Client: The target is an arsenate reductase (glutaredoxin) from Bacteroidota, possibly just one domain of it: MVKIYHNNKCGKSRTALKELTAAGLEVEVIEYLKTPLDSTQLEILVTELGITPYDLIRRGEKIFKELYKSSDPDKVDWLQAMVNHPILIERPIIQKKGLAVIGRSLESLQKIIAY

My starting antibody Fv is: VH: QVQLQESGPGLVAPSQSLSITCTVSGFSLTNYIVNWVRQPPGKGLEWLGMIALTGRTAYNSALKSRLSISKDNSKSQVFLKMNSLHTDDTARYYCARTRNRSFRYWGQGTTVTVSS VL: DIVLTQSPASLSASVGETVTITCRASGNIFFFFAWYQQKQGKSPQLLVYYEDTLADGVPSRFSGSGSGTQYSLKINSLQPDDFGSYYCQHHYGGYTFGGGTKLEIK

Computed backbone of the complex, before any changes:
């Protein structure tokens, strides 16, 4: 019923998975670093999150700094950037019935659990 | 300075096809969904369809068989085509950009009259 | 497809009054709901999105509310600039507008 786009090396991603499971939700875990997302899947996610693709970019990553640091954000194809470099994708993403949240806060977890 | 501007033919005969272009500036079509909406004279708003970041489209189910939406990201243009026109298709046609699942920025619209 | 039934179709009110416009969905649309204002001869303008979140620059006298299938737009202390047409819209499983409400000065 609920999908989590998960990175097991991320503490917030592990916490979110524990909280969803503890709430009794049926959870599908998607390890997006191992099974890459395509641009259509990412487009659906940013649409359900209600953000732009750039808002989903982890700008502290080495690859961001190397390739995009001096780029005009309005001129880059950020979906394609995340397809090419999945480590750029902010995590975890929790998806439920046409709504998604970034599961990095208690508030966002409570919102998606109650949805 | 997000801007959208529609341009279309003005007058079209019944049974012919309608083509309208939405030219955008201030943003990239790779990062935003664009919608088409029409408004017949004196009537309400009707959503026609949209084209998403990757080129994925969705259409109003009542009109789907007659509609086609495409875009050219490099030219910052979105295209609406409607086939088999009726006089009931007379309307002002708008393009609008989605944000937060809603239409924050609209073009000024272009009027299309379908008449013999 | 989810149909929106907007009421009333027209409404007369005086400056300073409070009015409520309602929109009923034929099925549950959760909070995927927006309100637009359209002044004569102009393009629509977003007022409220996600049922109750005001768009930037919209005065706080506008408020949206509702849940499930019942939604309302409330306009407190009407100003002359508030007269025009209002449209509801859902974004769940598609995009549909309500039929509109024309708000006229009494």
């Amino acid at each position: 019923m609920v999908k989590i786009y998960h990175n097991n090396k991320c503490g917030k991603s592990r916490t979110a998975l524990k909280e969803l499971t503890a709430a009794g939700l049926e959870v599908e875990v998607i390890e997006y670093l191992k099974t890459p997302l395509d641009s259509t899947q990412l487009e659906i996610l940013v649409t359900e999150l209600g953000i732009t693709p750039y808002d989903l970019i982890r700008r502290g990553e080495k690859i961001f700094k190397e390739l995009y640091k001096s780029s005009d954000p309005d001129k880059v194809d950020w979906l394609q950037a995340m397809v090419n470099h999945p480590i750029l994708i902010e995590r975890p993403i929790i998806q439920k019935k046409g709504l998604a949240v970034i599961g990095r806060s208690l508030e966002s977890l409570q919102k998606i659990i109650a949805y | 300075q997000v801007q959208l501007q529609e341009s279309g033919p003005g007058l079209v005969a019944p049974s012919q096809s309608l083509s309208i272009t939405c030219t955008v500036s201030g943003f990239s079509l790779t990062n935003y969904i664009v919608n088409w909406v029409r408004q017949p004279p004196g009537k309400g708003l009707e959503w026609l369809g949209m084209i998403a970041l990757t080129g994925r489209t969705a259409y109003n189910s009542a009109l789907k068989s007659r509609l086609s939406i495409s875009k050219d990201n490099s030219k910052s243009q979105v295209f609406l085509k409607m086939n088999s026109l009726h006089t009931d298709d007379t309307a002002r046609y708008y393009c609008a950009r989605t944000r937060n699942r809603s239409f924050r920025y609209w073009g000024q619209g272009t009027t299309v009259t379908v008449s013999s | 497809d989810i149909v929106l039934t907007q009421s009333p179709a027209s409404l007369s009110a005086s400056v300073g009054e409070t009015v409520t416009i309602t929109c009923r969905a034929s099925g549950n649309i959760f909070f995927f709901f927006a309100w637009y204002q359209q002044k004569q001869g102009k393009s629509p303008q977003l007022l409220v999105y996600y049922e109750d979140t005001l768009a930037d620059g919209v005065p706080s006298r506008f408020s949206g509310s509702g849940s499930g299938t019942q939604y309302s737009l409330k306009i407190n202390s009407l100003q002359p600039d508030d007269f025009g047409s209002y449209y509801c819209q859902h974004h769940y499983g598609g995009y549909t507008f309500g039929g509109g409400t024309k708000l006229e000065i009494k």

How does it sit?

Consultant: Mostly through VH, numbering each chain sequentially. CDR-H2 lies against the target helix bearing Glu43, CDR-H1 meets target Thr52, Val76 and Asp77, and CDR-H3 reaches target Gly98. In VL, CDR-L1 phenylalanines rest on target Leu99 and Tyr115. All structures and outcomes here come from computer predictions, not laboratory measurements. Each variant is compared with the reference, the best design so far.

Client: What does VH p.Arg56Ile do in CDR-H2?

Consultant: Predicted affinity decreases sharply. Arg56 forms a salt bridge with target Glu43, which uncharged isoleucine cannot do. The variant has no reliable pose, so losing that pairing is an inferred cause.

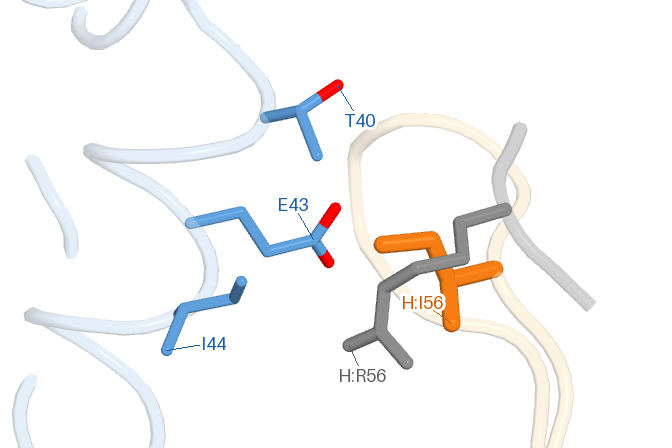
VH p.Arg56Ile near target Thr40, Glu43 and Ile44, with the old side chain gray, the new one orange and target residues blue. Only one of the repeated predictions is pictured each time, with dashes for its possible hydrogen bonds; some don't hold up in repeat predictions, and the text doesn't count them.

Client: And VH p.Ile33Leu, in CDR-H1?

Consultant: It is expected to hurt badly. Ile33 only grazes target Thr47, and the leucine version cannot be placed with confidence. So faint a contact doesn't explain the loss, though moving the side chain's branch point might disturb the loop.

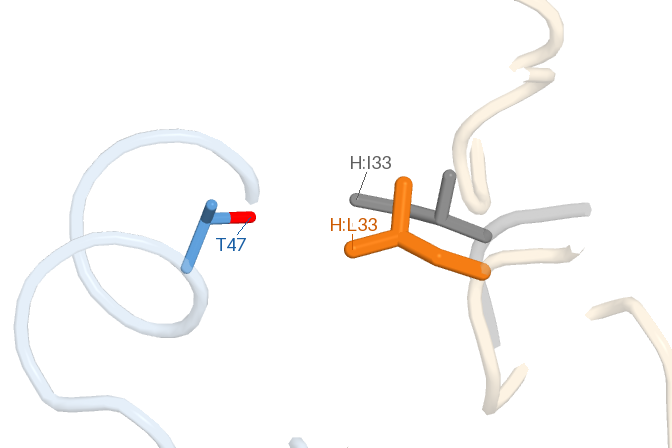
VH p.Ile33Leu beside target Thr47.

Client: Next door, VH p.Tyr32Phe?

Consultant: That swap is predicted to be harmful. Tyr32 rests against target Thr52. Phenylalanine keeps the ring, yet the pose becomes uncertain, suggesting that the hydroxyl matters even without an evident hydrogen bond to the target.

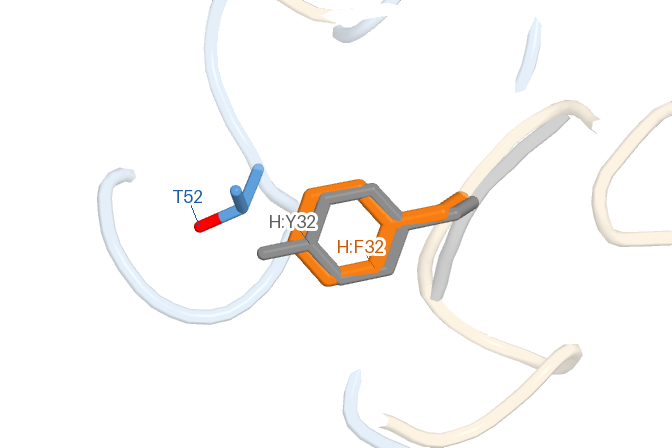
VH p.Tyr32Phe beside target Thr52.

Client: How about VH p.Thr54Ser in CDR-H2?

Consultant: Predicted affinity decreases a great deal. Thr54 presses on target Ser39 and Glu43, hydrogen bonding to Glu43 through both side chain and backbone. Serine yields no dependable pose. It keeps the hydroxyl but lacks the methyl, so nonpolar bulk may be what counts.

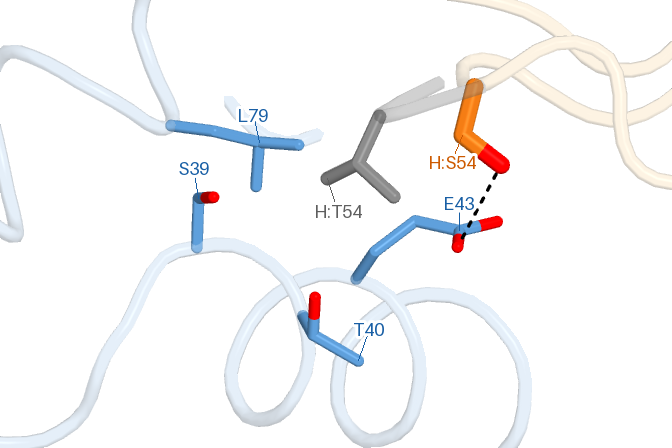
VH p.Thr54Ser with target Ser39, Thr40, Glu43 and Leu79.

Client: In CDR-H3, what about VH p.Arg101Gly?

Consultant: It is predicted to be very harmful. Arg101 hydrogen bonds to the backbone of target Gly98. Glycine has no side chain to offer and makes loops more flexible, and either could explain why no clear pose emerges.

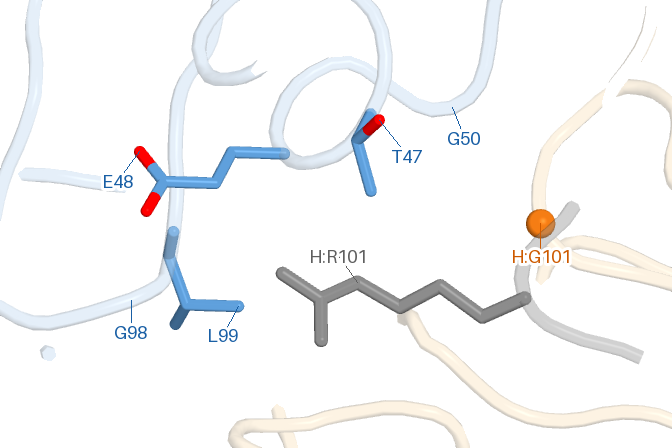
VH p.Arg101Gly with target Thr47, Glu48, Gly50, Gly98 and Leu99.

Client: Back in CDR-H1, VH p.Asn31His?

Consultant: This is expected to hurt severely. Asn31 hydrogen bonds to the backbone of target Val76, whereas the histidine variant has no trustworthy placement. A rigid ring may be unable to present its donor at the same angle.

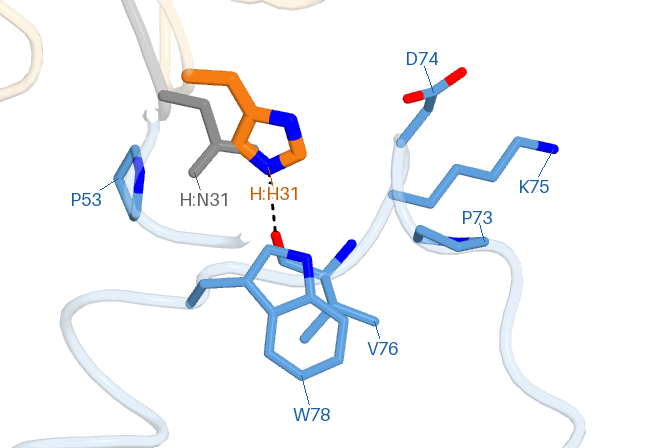
VH p.Asn31His near target Pro73, Asp74 and Val76.

Client: Then VH p.Asn31Asp?

Consultant: Predicted affinity decreases steeply, and the pose is unresolved. Aspartate matches asparagine's shape but cannot donate a hydrogen bond to a backbone carbonyl. Its charge may also be unwelcome near target Asp74 and Asp77.

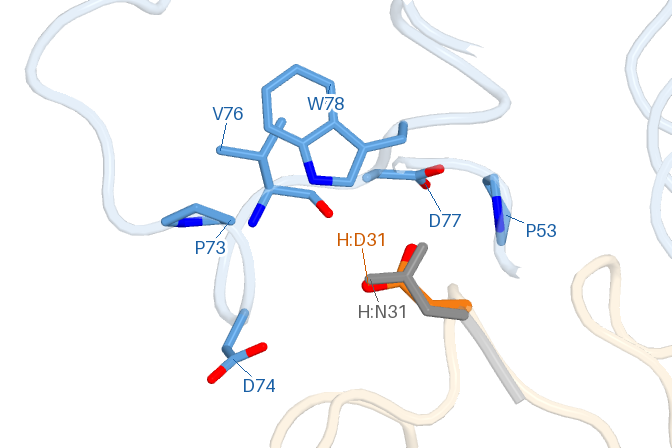
VH p.Asn31Asp, overlaid on the earlier design's pose, near target Asp74, Val76 and Asp77.

Client: And VH p.Asn31Ile?

Consultant: It too is predicted to be strongly harmful, with no settled pose. Isoleucine has no polar group for the backbone of target Val76, so these swaps together point to a need for the amide.

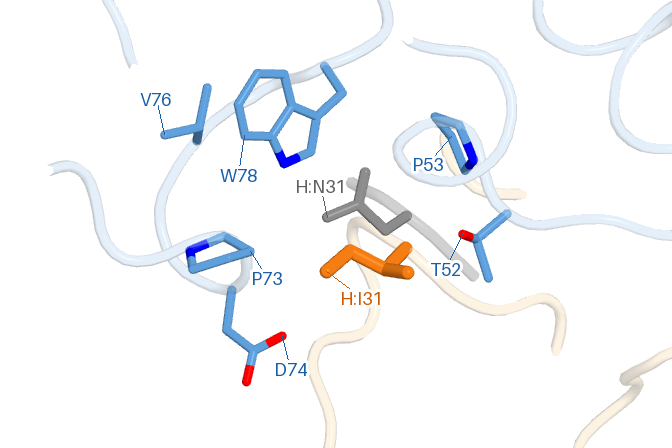
VH p.Asn31Ile near target Pro53, Val76 and Trp78.

Client: What happens with VH p.Arg56Gly?

Consultant: It is expected to hurt greatly. Like isoleucine, glycine gives up the salt bridge to target Glu43 and leaves the placement uncertain. That such different replacements fare alike suggests arginine's charge and reach matter in this design.

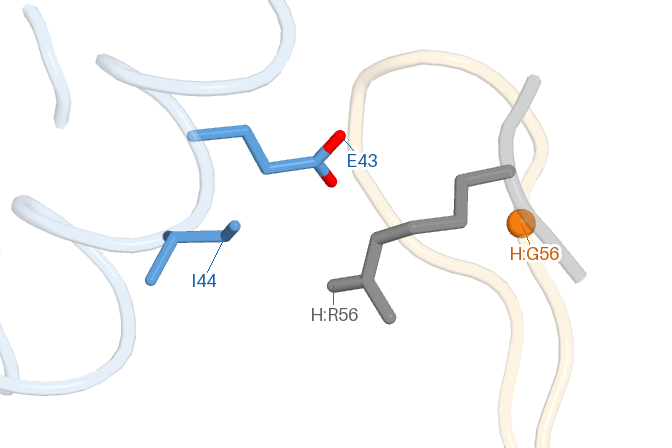
VH p.Arg56Gly beside target Glu43 and Ile44.

Client: What about VH p.Thr30Ile in CDR-H1?

Consultant: Predicted affinity increases markedly, and this variant becomes the reference. Both residues lean on target Asp77, so the contacts don't explain the gain. Isoleucine keeps threonine's branching while adding nonpolar surface, which might give a closer fit.

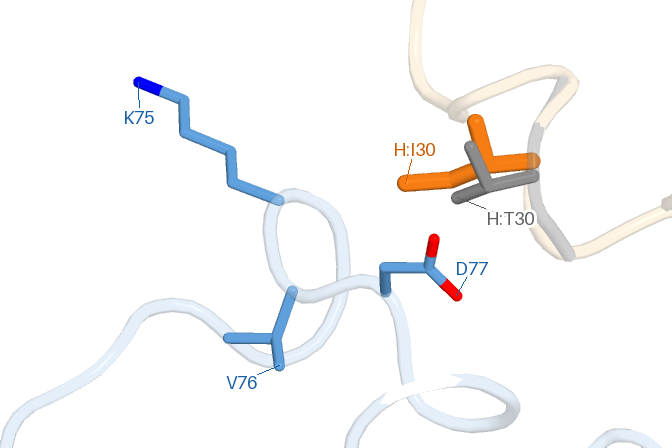
VH p.Thr30Ile with target Lys75, Val76 and Asp77.

Client: With Ile30 carried forward, VH p.Arg99Tyr in CDR-H3?

Consultant: The swap is predicted to be highly harmful. Neither residue holds a consistent contact with the target, so there is no direct explanation. Losing a positive charge near target Asp55 is one possibility.

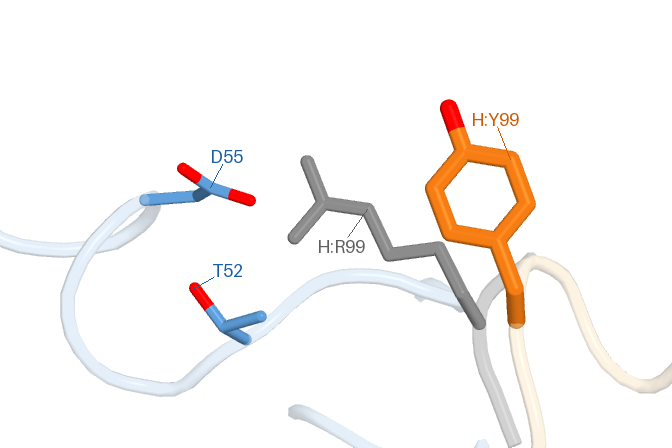
VH p.Arg99Tyr near target Thr52 and Asp55.

Client: And VH p.Arg99Phe?

Consultant: Again, predicted affinity decreases sharply. Phenylalanine finds no lasting target contact either. With or without a hydroxyl, a ring seems a poor substitute for this flexible, charged side chain.

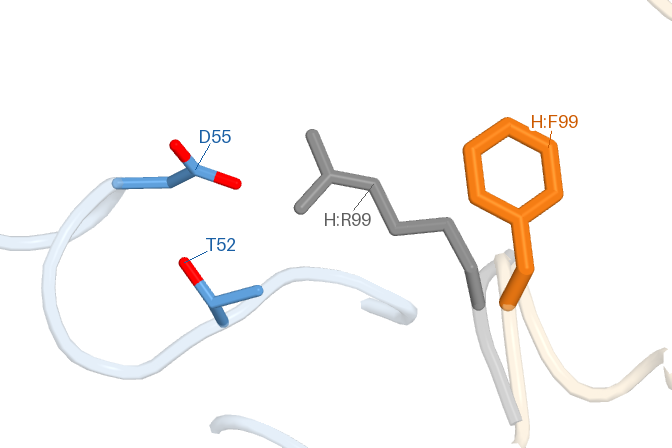
VH p.Arg99Phe near target Thr52 and Asp55.

Client: How does VH p.Arg101His fare?

Consultant: It is expected to help, and it joins Ile30 in the reference. Where arginine reaches target Gly98, histidine hydrogen bonds to the backbone of target Glu48, Leu49 and Gly50. It also nestles against Leu49 and Gly50, and its own backbone bonds with Gly50's. A compact polar ring appears to suit this end of the helix.

The surroundings shift too. VH Arg56 gains a hydrogen bond to target Thr47, VH Arg99 settles on target Thr52, and VL Phe30 takes over target Leu99 from VL Phe31. VH Leu53 loses its backbone bond to target Glu43, and VL Phe32 leaves target Tyr115.

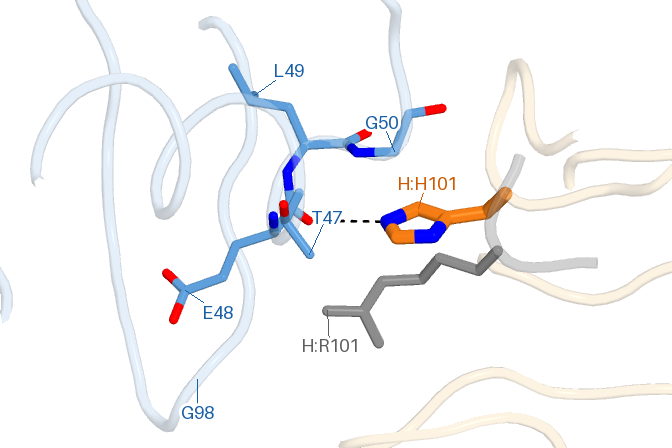
VH p.Arg101His with target Glu48, Leu49, Gly50 and Gly98.

Client: What of VH p.Asn31Gln?

Consultant: It is predicted to be harmless but no better, so Asn31 stays. The longer amide keeps the bond to target Val76, adds bonds to the backbone of target Pro73 and Asp74, and lies against Asp74. The VH Ser28 backbone also bonds to Asp74, but VH Ile30 comes off target Asp77, perhaps cancelling those gains.

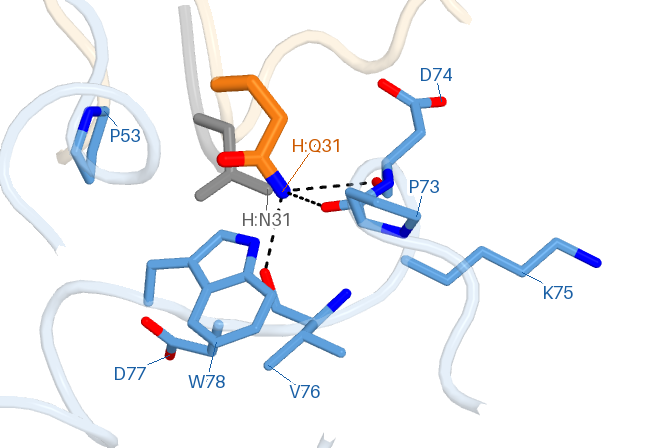
VH p.Asn31Gln with target Pro73, Asp74, Val76 and Asp77.

Client: Over in CDR-L1, VL p.Phe30Tyr?

Consultant: Predicted affinity decreases. Phe30 fits among target Leu99, Val101, Lys111, Ile112 and Tyr115, while tyrosine retains only Tyr115. Its hydroxyl probably suits this largely hydrophobic patch poorly. VH His101 also loses its main-chain pairing with target Gly50. New packing of VL Phe31 on target Leu99, VH Leu53 on Glu43 and VH His101 on Glu48 apparently doesn't compensate.

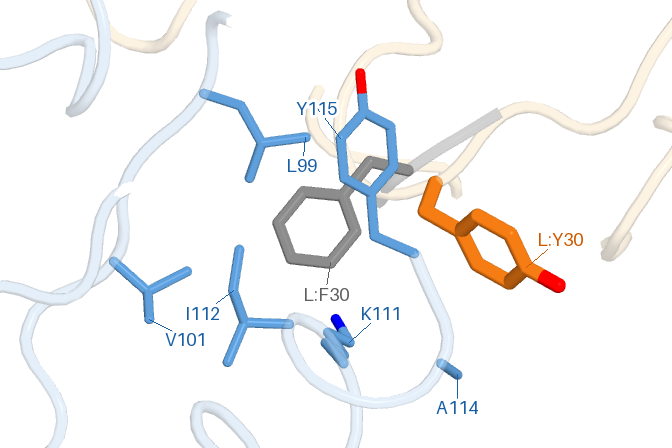
VL p.Phe30Tyr with target Leu99, Val101, Lys111, Ile112 and Tyr115.

Client: And VH p.Ser28Asn in CDR-H1?

Consultant: Predicted affinity is essentially unchanged, and Ser28 stays. Serine just brushes target Asp74, while asparagine hydrogen bonds to its backbone. At the edge of the interface, that bond may do little more than replace one with water.

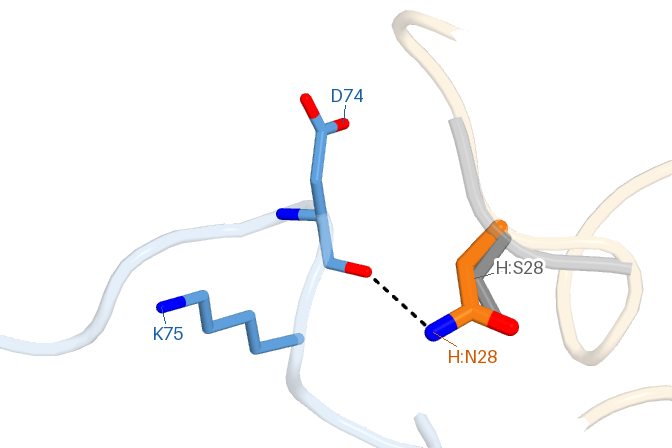
VH p.Ser28Asn beside target Asp74 and Lys75.

Client: What does VH p.Thr54Leu do?

Consultant: It is predicted to be helpful, and the reference takes it on. Leucine gives up threonine's side-chain bond to target Glu43, but covers target Ser39, Glu43 and Leu79 and bonds to Glu43 through its backbone. VH Leu53 regains its own backbone bond to Glu43 and meets target Val46, while VH Asn31 packs against target Pro53. Together with the serine result, this suggests that nonpolar bulk matters more here than a hydroxyl.

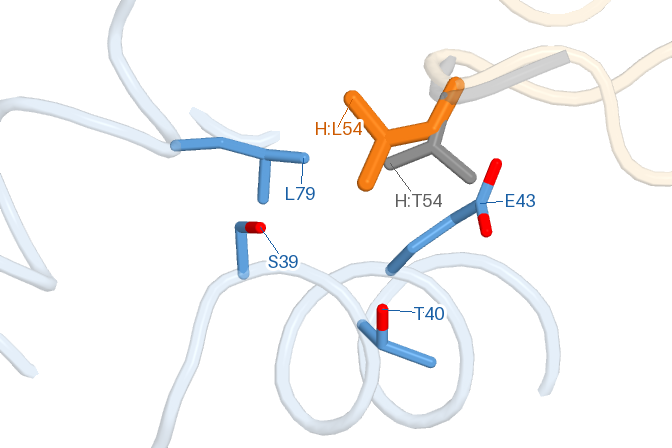
VH p.Thr54Leu with target Ser39, Thr40, Glu43 and Leu79.

Client: And VH p.Arg99Thr?

Consultant: It is expected to hurt substantially. In this reference, Arg99 lies along target Thr52 and forms a salt bridge with target Asp55. Short, neutral threonine does neither and only skims target Gly50. As with the aromatic swaps, the missing charge is a plausible cause.

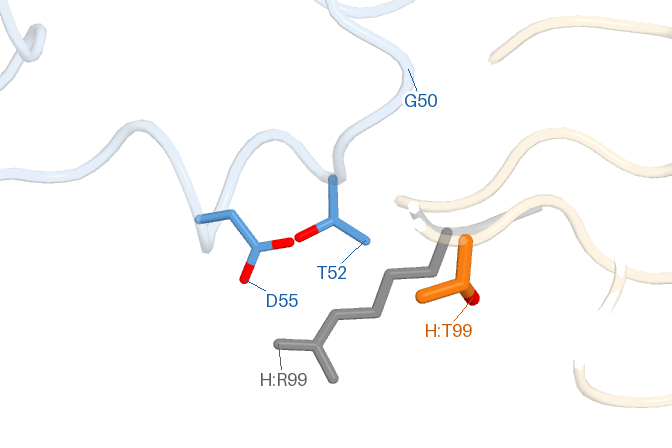
VH p.Arg99Thr with target Gly50, Thr52 and Asp55.

Client: Which design is best overall?

Consultant: The one combining VH p.Thr30Ile, p.Arg101His and p.Thr54Leu, with a confidently modelled interface and much higher predicted affinity than the start. Its sequence is: VH: QVQLQESGPGLVAPSQSLSITCTVSGFSLINYIVNWVRQPPGKGLEWLGMIALLGRTAYNSALKSRLSISKDNSKSQVFLKMNSLHTDDTARYYCARTRNHSFRYWGQGTTVTVSS VL: DIVLTQSPASLSASVGETVTITCRASGNIFFFFAWYQQKQGKSPQLLVYYEDTLADGVPSRFSGSGSGTQYSLKINSLQPDDFGSYYCQHHYGGYTFGGGTKLEIK

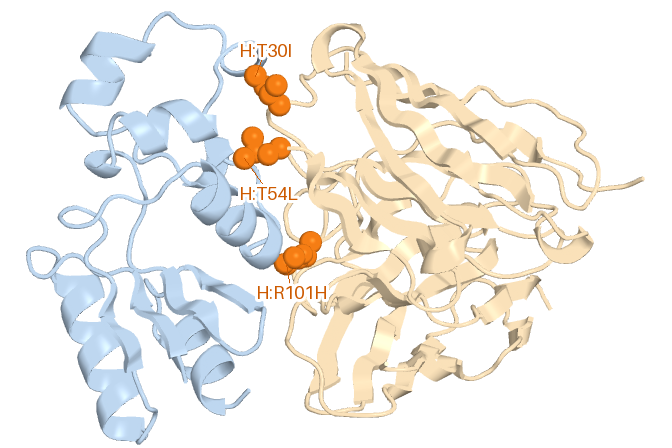
The final complex, with the target pale blue, the binder pale orange and side chains that differ from the start as orange spheres.

Client: So what does this target want from a binder?

Consultant: The predictions favor nonpolar side chains at VH 30 against target Asp77, at VH 54 against target Ser39, Glu43 and Leu79, and at VL 30, where phenylalanine occupies the patch around target Leu99 and Tyr115. They favor hydrogen bonds to the target's backbone, from an amide at VH 31 to Val76 and from histidine at VH 101 to Glu48 through Gly50. Arginine is preferred at VH 99, opposite target Asp55. VH Tyr32 and Ile33 are best kept, as is VH Arg56, although its swaps concern only the starting design and its salt bridge is not among the final contacts.

They argue against neutral replacements at VH 56 or 99, shrinking VH 54, glycine at VH 101, losing the amide at VH 31, and adding a hydroxyl at VL 30. Extra hydrogen bonds around target Asp74 bring no predicted gain.